Designing a nanobody against a HigA antitoxin

A phenylalanine at the end of a helix stands out in this binding site, offering the starting nanobody both a surface to pack against and a backbone hydrogen bond. It belongs to our target, a HigA family addiction module antitoxin from Parasphingopyxis. All structures and binding effects described here are computed predictions, not measurements.

Target sequence: MSNSILAGLQPMHPGEFLRETVLPGLDESMTGIASALGLSRQSLYQIVNEKRPVTPRVALRLAKAFGNSAEFWLDMQARYDLAIEREEDAEGLARVRALAA

Starting nanobody: QVQLQESGGGLVQAGGSLRLSCAASAAIPNIYYVGWYRQAPGKERAAAAAATGNGKARAADSVKGRFTISRDNAKNTVYLQMNSLKPEDTAVYYCAALMFTGSISFYWGQGTQVTVSS

Predicted starting complex, target first:
Amino acid sequence: MSNSILAGLQPMHPGEFLRETVLPGLDESMTGIASALGLSRQSLYQIVNEKRPVTPRVALRLAKAFGNSAEFWLDMQARYDLAIEREEDAEGLARVRALAA
Amino acid sequence: QVQLQESGGGLVQAGGSLRLSCAASAAIPNIYYVGWYRQAPGKERAAAAAATGNGKARAADSVKGRFTISRDNAKNTVYLQMNSLKPEDTAVYYCAALMFTGSISFYWGQGTQVTVSS
């Protein structure tokens, strides 16, 4: 379930991975790619520009199109979101009281 | 089927350098993500450094600034330059590639031993 190839590296947004790694190898326009995924062009652009997360709905479509798992995409998104939140909420997290022994 | 073969491992003194190579068995223009992973005795395999096909590199914090990944497309080979080596870097090093050839698929090499003595 976890995306072990990316574990231990600085997290990346799935949009970065699509933009920098997957999409450049396709012989398709952005319109063609969006159509193949069953997404609007706007949704695809927002994801690859890291303005919108990969949701479970999008992850299932990416997995189908690229022959991998939806969990691959969701794990990448989750790792990215956690890295951002750890930095943005560091002071708040430092104030959280441990409730477990 | 694409096969990856590592080479360049060996014994080196702390503070030294090594350059690992990862050669693909066939010309593969579509390596989208290539990485170097390592497994120390009794530990799980973990990422050390990786690069996208466009050359954007990422590294684990433990090796950041010391390890540099590069690629020679004419030789279909990816390199890991390891500098300022420490005993903690002792491990079997594996290359791996994430490729799109009709699906997103994952390929591993067989591994090469790196031993750093103090």

Numbering runs sequentially along each chain, not by an antibody scheme. The phenylalanine is target Phe66. The site also includes a helical stretch carrying Glu16, Phe17, Thr21 and Val22, and a hydrophobic N-terminal segment with Ile5, Leu6, Leu9 and Met12. Each variant is built on the template, meaning the best design so far, and every replacement is in the binder.

1. Ser103 in CDR3, which rests on target Gly67, becomes Glu. In this variant, predicted recognition of the target is about equal to that of the template. The glutamate finds no lasting partner, suggesting that the serine's contact matters little. The starting design remains the template.

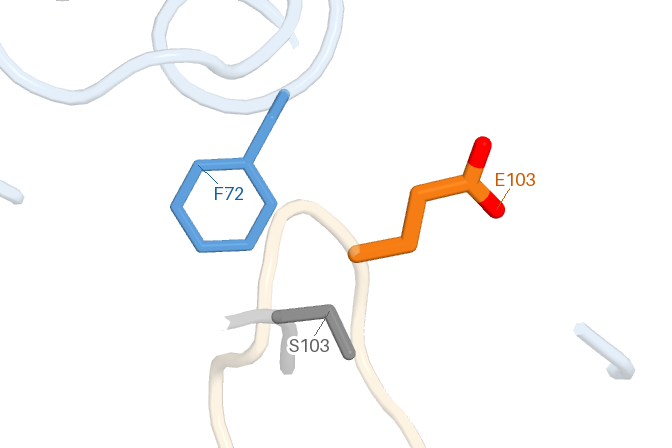
Ser103 to Glu near target Phe72, with the old binder laid onto the new pose, the old side chain gray, the new one orange and the target blue. Each close-up shows one of several predicted models, with close polar atoms joined by dashes; the text counts only contacts that most of the models share.

2. Tyr32 in CDR1 becomes Leu. The tyrosine lies against target Thr21 and Val22, and its backbone hydrogen-bonds to Thr21. The modelled interface after this replacement is plausibly far more stable. Leucine keeps target Val22 and reaches Phe17, so a compact aliphatic side chain probably fits this hydrophobic spot better than a bulky ring. This variant becomes the template.

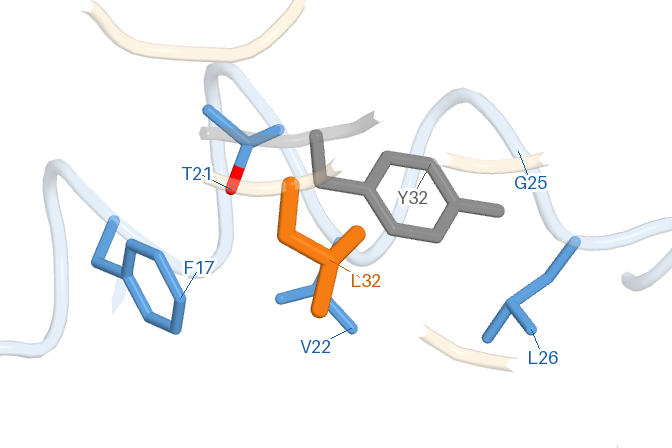
Tyr32 to Leu, with target Phe17, Thr21, Val22, Gly25 and Leu26.

3. CDR2 receives Thr52 to Tyr and Arg58 to Asn. The threonine touches target Thr21, while the arginine touches Met12 and forms a salt bridge with Glu16. Our model estimates that the pair leaves binding essentially unchanged, and it is not kept. Tyr52 covers target Met12, Phe17 and Thr21, and Asn58 meets Leu9 and Gln10, hydrogen-bonding to the latter's backbone. These gains may offset the lost salt bridge.

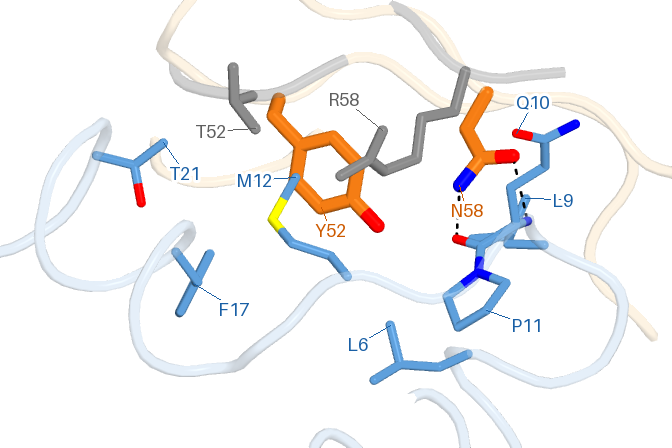
Thr52 to Tyr and Arg58 to Asn, with target Leu9, Gln10, Met12, Phe17 and Thr21.

4. Phe100 and Ile104 both become Leu. The first contacts target Leu26 and Phe66. The second contacts Phe66, Asn68 and Trp73 and makes the backbone hydrogen bond with Phe66. These replacements within CDR3 have a roughly neutral influence on predicted binding, so the template stands. Leu104 preserves the isoleucine's contacts and Leu100 retains target Phe66, so similar hydrophobic side chains appear acceptable here.

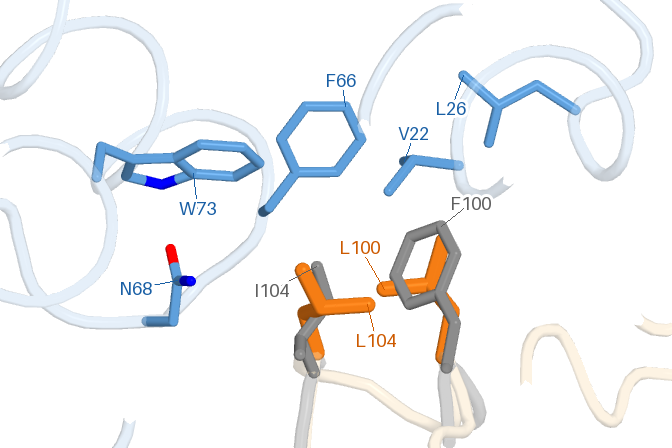
Phe100 to Leu and Ile104 to Leu, with target Leu26, Phe66, Asn68 and Trp73.

5. Leu32, seated against target Phe17 and Val22, becomes Ile. If this variant is tested, it is expected to come out behind the template. Isoleucine touches only target Thr21. Since the two residues are isomers, shape is the likely cause: isoleucine branches closer to the backbone.

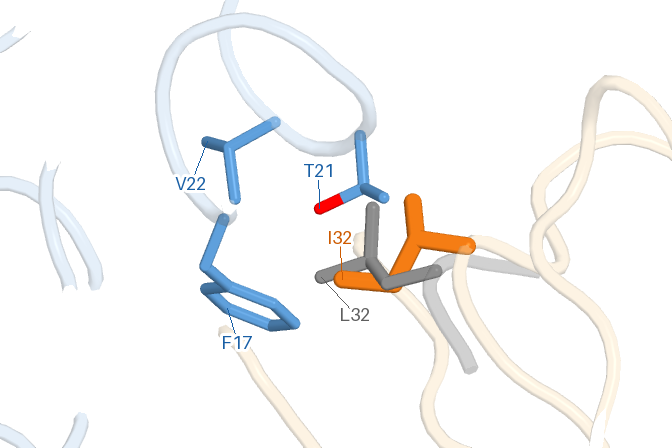
Leu32 to Ile, with target Phe17, Thr21 and Val22.

6. Leu32 to Phe is paired with Arg58 to Val. The leucine contacts target Phe17 and Val22, and the arginine Met12 and Glu16. In this variant, predicted recognition is poorer than in the template. Phe32 keeps both of the leucine's partners and adds target Thr21, while Val58 touches only Leu9. Either the ring's bulk or the missing salt bridge could be responsible.

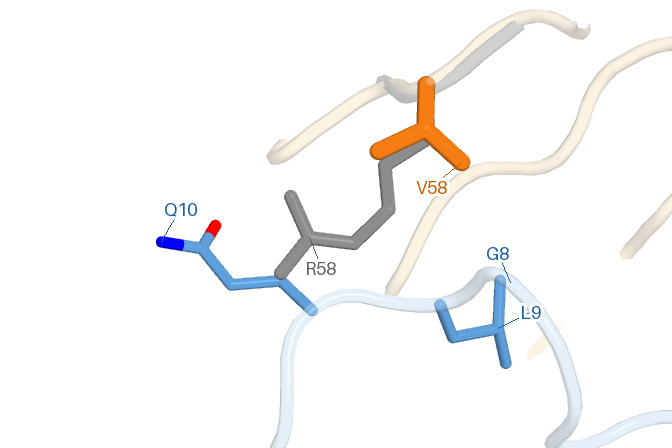
Arg58 to Val near target Gly8, Leu9 and Gln10, with the old binder laid onto the new pose.

7. Leu32, on target Phe17 and Val22, becomes Asn, and Ser103, on target Gly67, becomes Ala. The computed interface is plausibly less stable. The binder shifts, with Asn32 only grazing target Thr21 and Ala103 brushing Phe66 and Gly67. Asparagine is close to leucine in shape, but its polar amide probably suits the hydrophobic surroundings poorly.

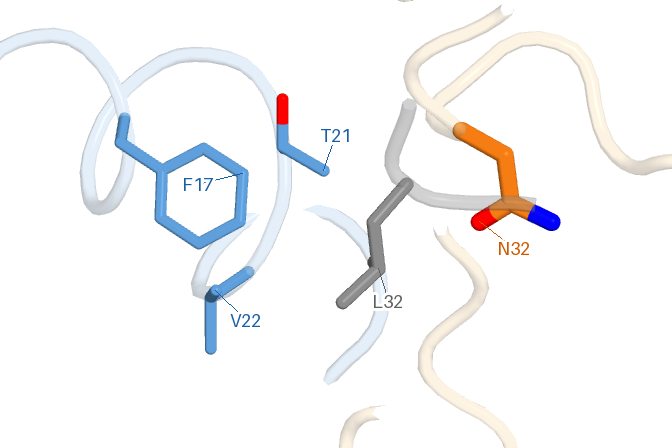
Leu32 to Asn, with target Phe17, Thr21 and Val22.

8. CDR3 receives Leu98 to Phe and Ser103 to Val. The leucine sits among target Ile5, Phe17 and Phe72, and the serine on Gly67. Our model estimates that the pair greatly diminishes binding. Both new residues keep those partners, but binder Leu32, Tyr33 and Ile104 lose target Phe17, Ile5 and Asn68, respectively. The added bulk may prop the surfaces apart.

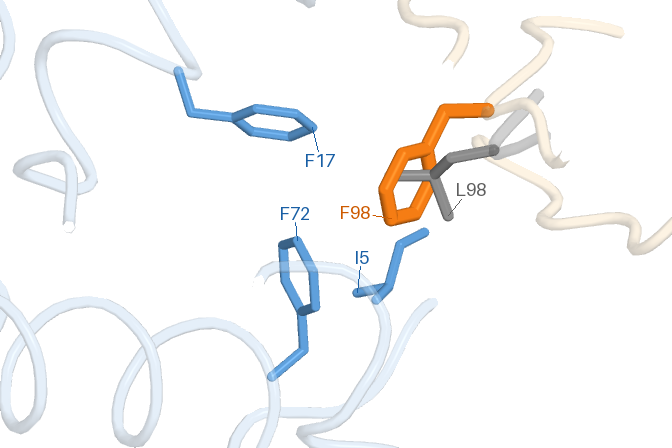
Leu98 to Phe, with target Ile5, Phe17 and Phe72.

9. Tyr33 in CDR1, which contacts target Ile5, Leu6 and Phe17, becomes Gly, and Leu98, on target Ile5, Phe17 and Phe72, becomes Thr. These replacements within the binding region are predicted to disfavor binding strongly. The binder can no longer be placed reliably, so there are no new contacts to describe. Removing so much nonpolar surface plausibly hollows out the core of the interface.

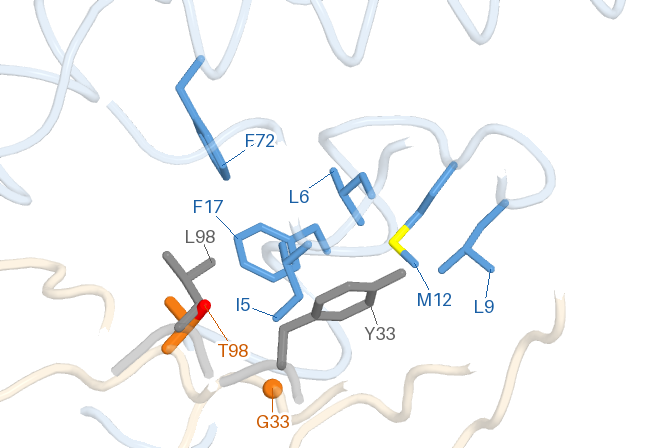
Tyr33 to Gly and Leu98 to Thr, with target Ile5, Leu6, Phe17 and Phe72.

10. Leu32, against target Phe17 and Val22, becomes Lys. If tested, this variant is expected to fall far behind the template. Lysine reaches only target Thr21, and binder Tyr33, Thr52 and Leu98 also lose packing. A charged group is costly to bury, which probably keeps it out of the leucine's niche.

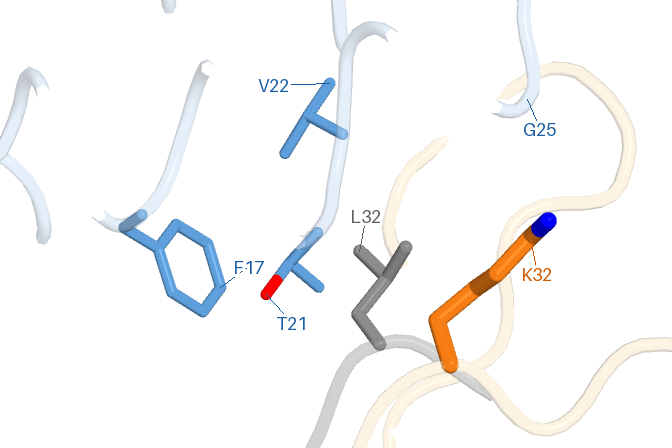
Leu32 to Lys, with target Phe17, Thr21, Val22 and Gly25.

11. Ser103, on target Gly67, becomes Ala, this time alone. Predicted recognition is about equal to that of the template, which is retained. Alanine still rests on target Gly67, so the hydroxyl seems dispensable. This points to Asn32 as the likely liability in variant 7.

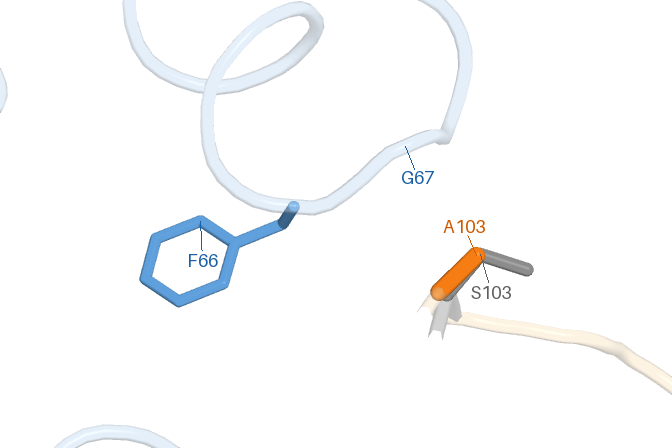
Ser103 to Ala, with target Phe66 and Gly67.

12. Tyr33, on target Ile5, Leu6 and Phe17, becomes Arg, while Phe106 in CDR3, on target Ile5, becomes Tyr. The modelled interface is plausibly far less stable. Tyr106 holds on to target Ile5, but Arg33 merely skims Leu6, Leu9 and Met12. A charge facing this hydrophobic patch is the likelier cause, although neither replacement is tried alone.

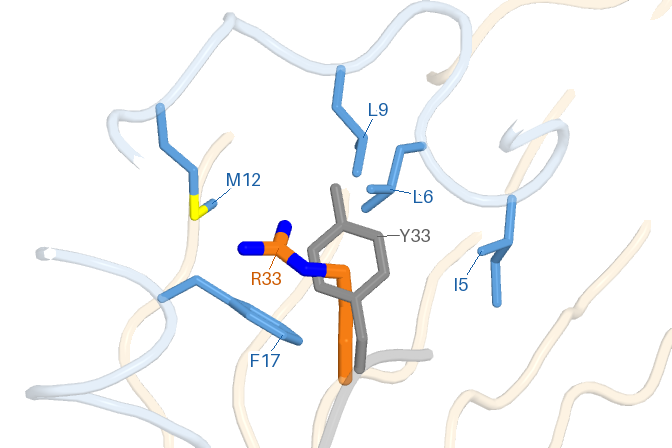
Tyr33 to Arg, with target Ile5, Leu6, Leu9, Met12 and Phe17.

13. Tyr33 to Trp comes with Phe106 to Ile. Both old rings touch target Ile5, and the tyrosine also meets Leu6 and Phe17. Our model estimates that the pair boosts binding, and it enters the template. Trp33 spreads over target Ile5, Leu6, Leu9 and Met12, while Ile106 only brushes Ile5. The broad indole probably covers the patch more fully, though the gain belongs to the two replacements together.

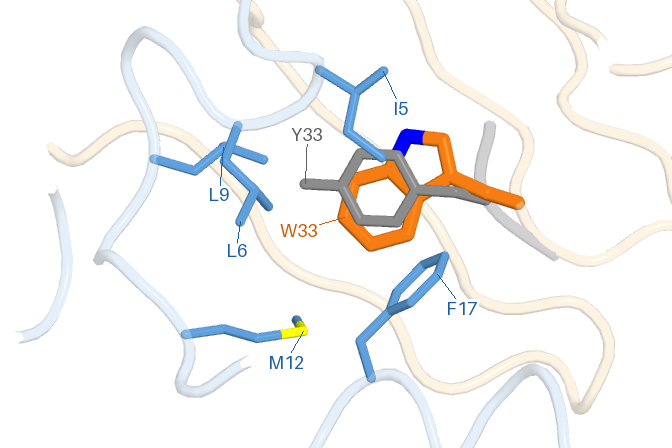
Tyr33 to Trp, with target Ile5, Leu6, Leu9, Met12 and Phe17.

14. Phe100, on target Leu26 and Phe66, and Ser103, on target Gly67, both become Gly. These replacements within CDR3 disfavor binding in the model. Gly100 has no steady partner, and Gly103 hardly reaches target Phe66. Lost hydrophobic packing and a floppier loop may both contribute.

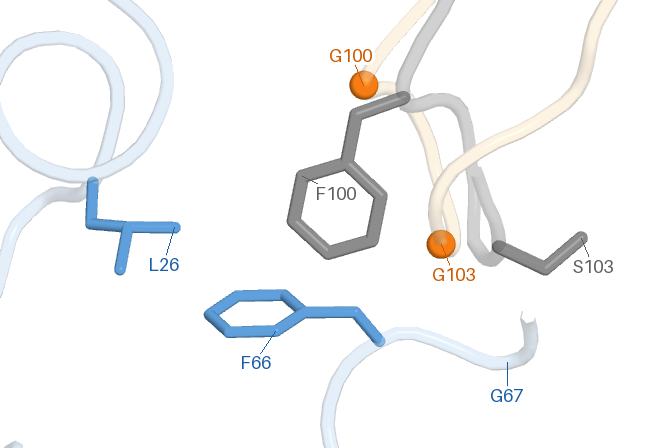
Phe100 to Gly and Ser103 to Gly, with target Leu26, Phe66 and Gly67.

15. Leu98, now touching target Phe17, becomes Phe, and Ile106, grazing target Ile5, becomes Met. If tested, the pair is expected to come out behind the template. Phe98 contacts target Ile5, Phe17 and Phe72, and Met106 settles on Ile5, while binder Arg58 loses target Leu9. The contacts do not explain the decline, but both variants carrying Phe98 fare poorly, hinting that the ring is too large.

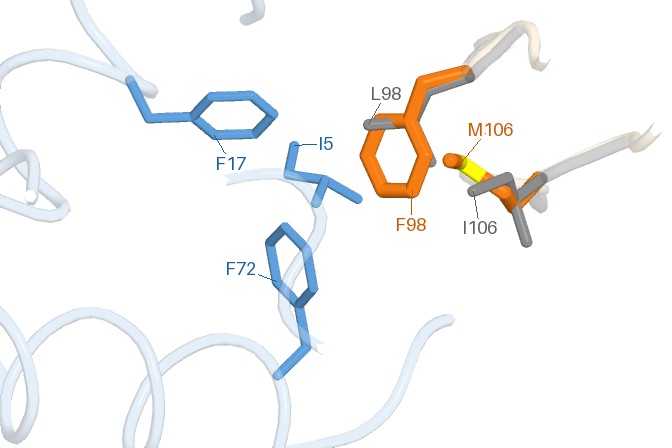
Leu98 to Phe and Ile106 to Met, with target Ile5, Phe17 and Phe72.

16. CDR2 receives Gly53 to Lys and Arg58 to Tyr. The glycine has no regular partner, while the arginine touches target Leu9 and forms the salt bridge with Glu16. Predicted recognition is improved over the template, and both replacements are carried forward. Tyr58 lies along target Leu9, Met12 and Glu16 and hydrogen-bonds to that glutamate, whereas Lys53 just brushes Pro24 and Gly25. Binder Asn30 gains a hydrogen bond to the target Gly25 backbone, and Trp33 gains target Phe17 and Thr21, although Leu32 and Leu98 lose packing. Tyrosine plausibly suits this mixed nonpolar and acidic surface, but its effect cannot be separated from the lysine's.

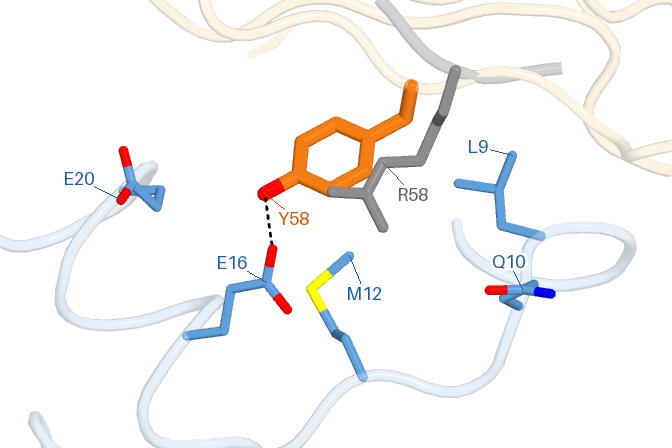
Arg58 to Tyr, with target Leu9, Gln10, Met12, Glu16 and Glu20.

17. Lys53, lightly touching target Pro24 and Gly25, becomes Trp, and Phe100, on target Leu26 and Phe66, becomes Asn. The computed interface is plausibly less stable. Trp53 finds no lasting contact, Asn100 only grazes target Leu26, and binder Asn30 loses its hydrogen bond. As with glycine at position 100, uncovering target Phe66 is a likely cost.

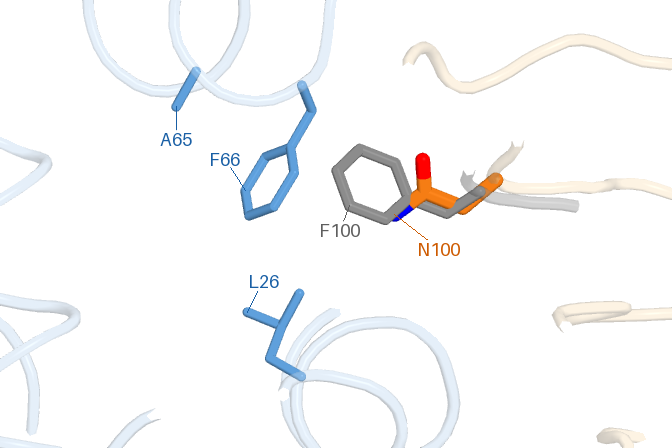
Phe100 to Asn, with target Leu26, Ala65 and Phe66.

The best design overall is variant 16, which carries Tyr32 to Leu, Tyr33 to Trp, Gly53 to Lys, Arg58 to Tyr and Phe106 to Ile. It is predicted to bind far better than the start, and its interface is modelled with confidence.

Final nanobody: QVQLQESGGGLVQAGGSLRLSCAASAAIPNILWVGWYRQAPGKERAAAAAATKNGKAYAADSVKGRFTISRDNAKNTVYLQMNSLKPEDTAVYYCAALMFTGSISIYWGQGTQVTVSS

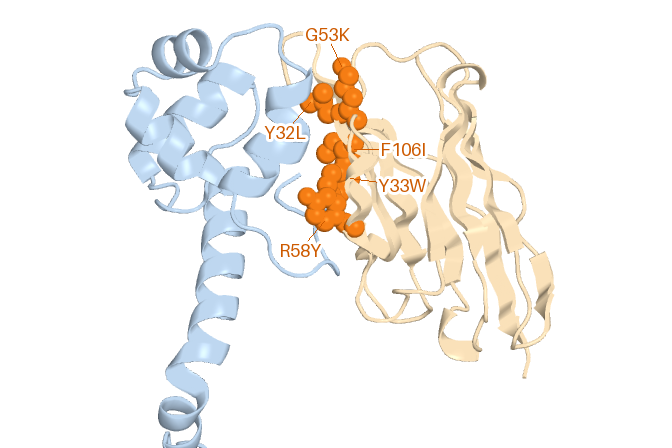
The final complex, with the target pale blue, the binder pale orange and the side chains that differ from the start as orange spheres.

Against this target, the predictions favor a hydrophobic binding face with well-matched side chain sizes. The clearest preference is for leucine at binder position 32, even though it ends up against target Thr21 rather than Phe17 and Val22. The favored design also has a large aromatic residue at 33, over target Leu6, Leu9, Met12 and Phe17, and a tyrosine at 58 that combines packing with a hydrogen bond to target Glu16. These arrive with Ile106 and Lys53, respectively, and share the credit with them.

Around target Phe66, the predictions favor hydrophobic side chains at binder positions 100 and 104, with the backbone hydrogen bond from 104 intact, while position 103 tolerates Ser, Ala or Glu. They argue against polar or charged residues at 32 and, on the evidence of paired replacements, against Gly or Arg at 33, Phe or Thr at 98, and Gly or Asn at 100.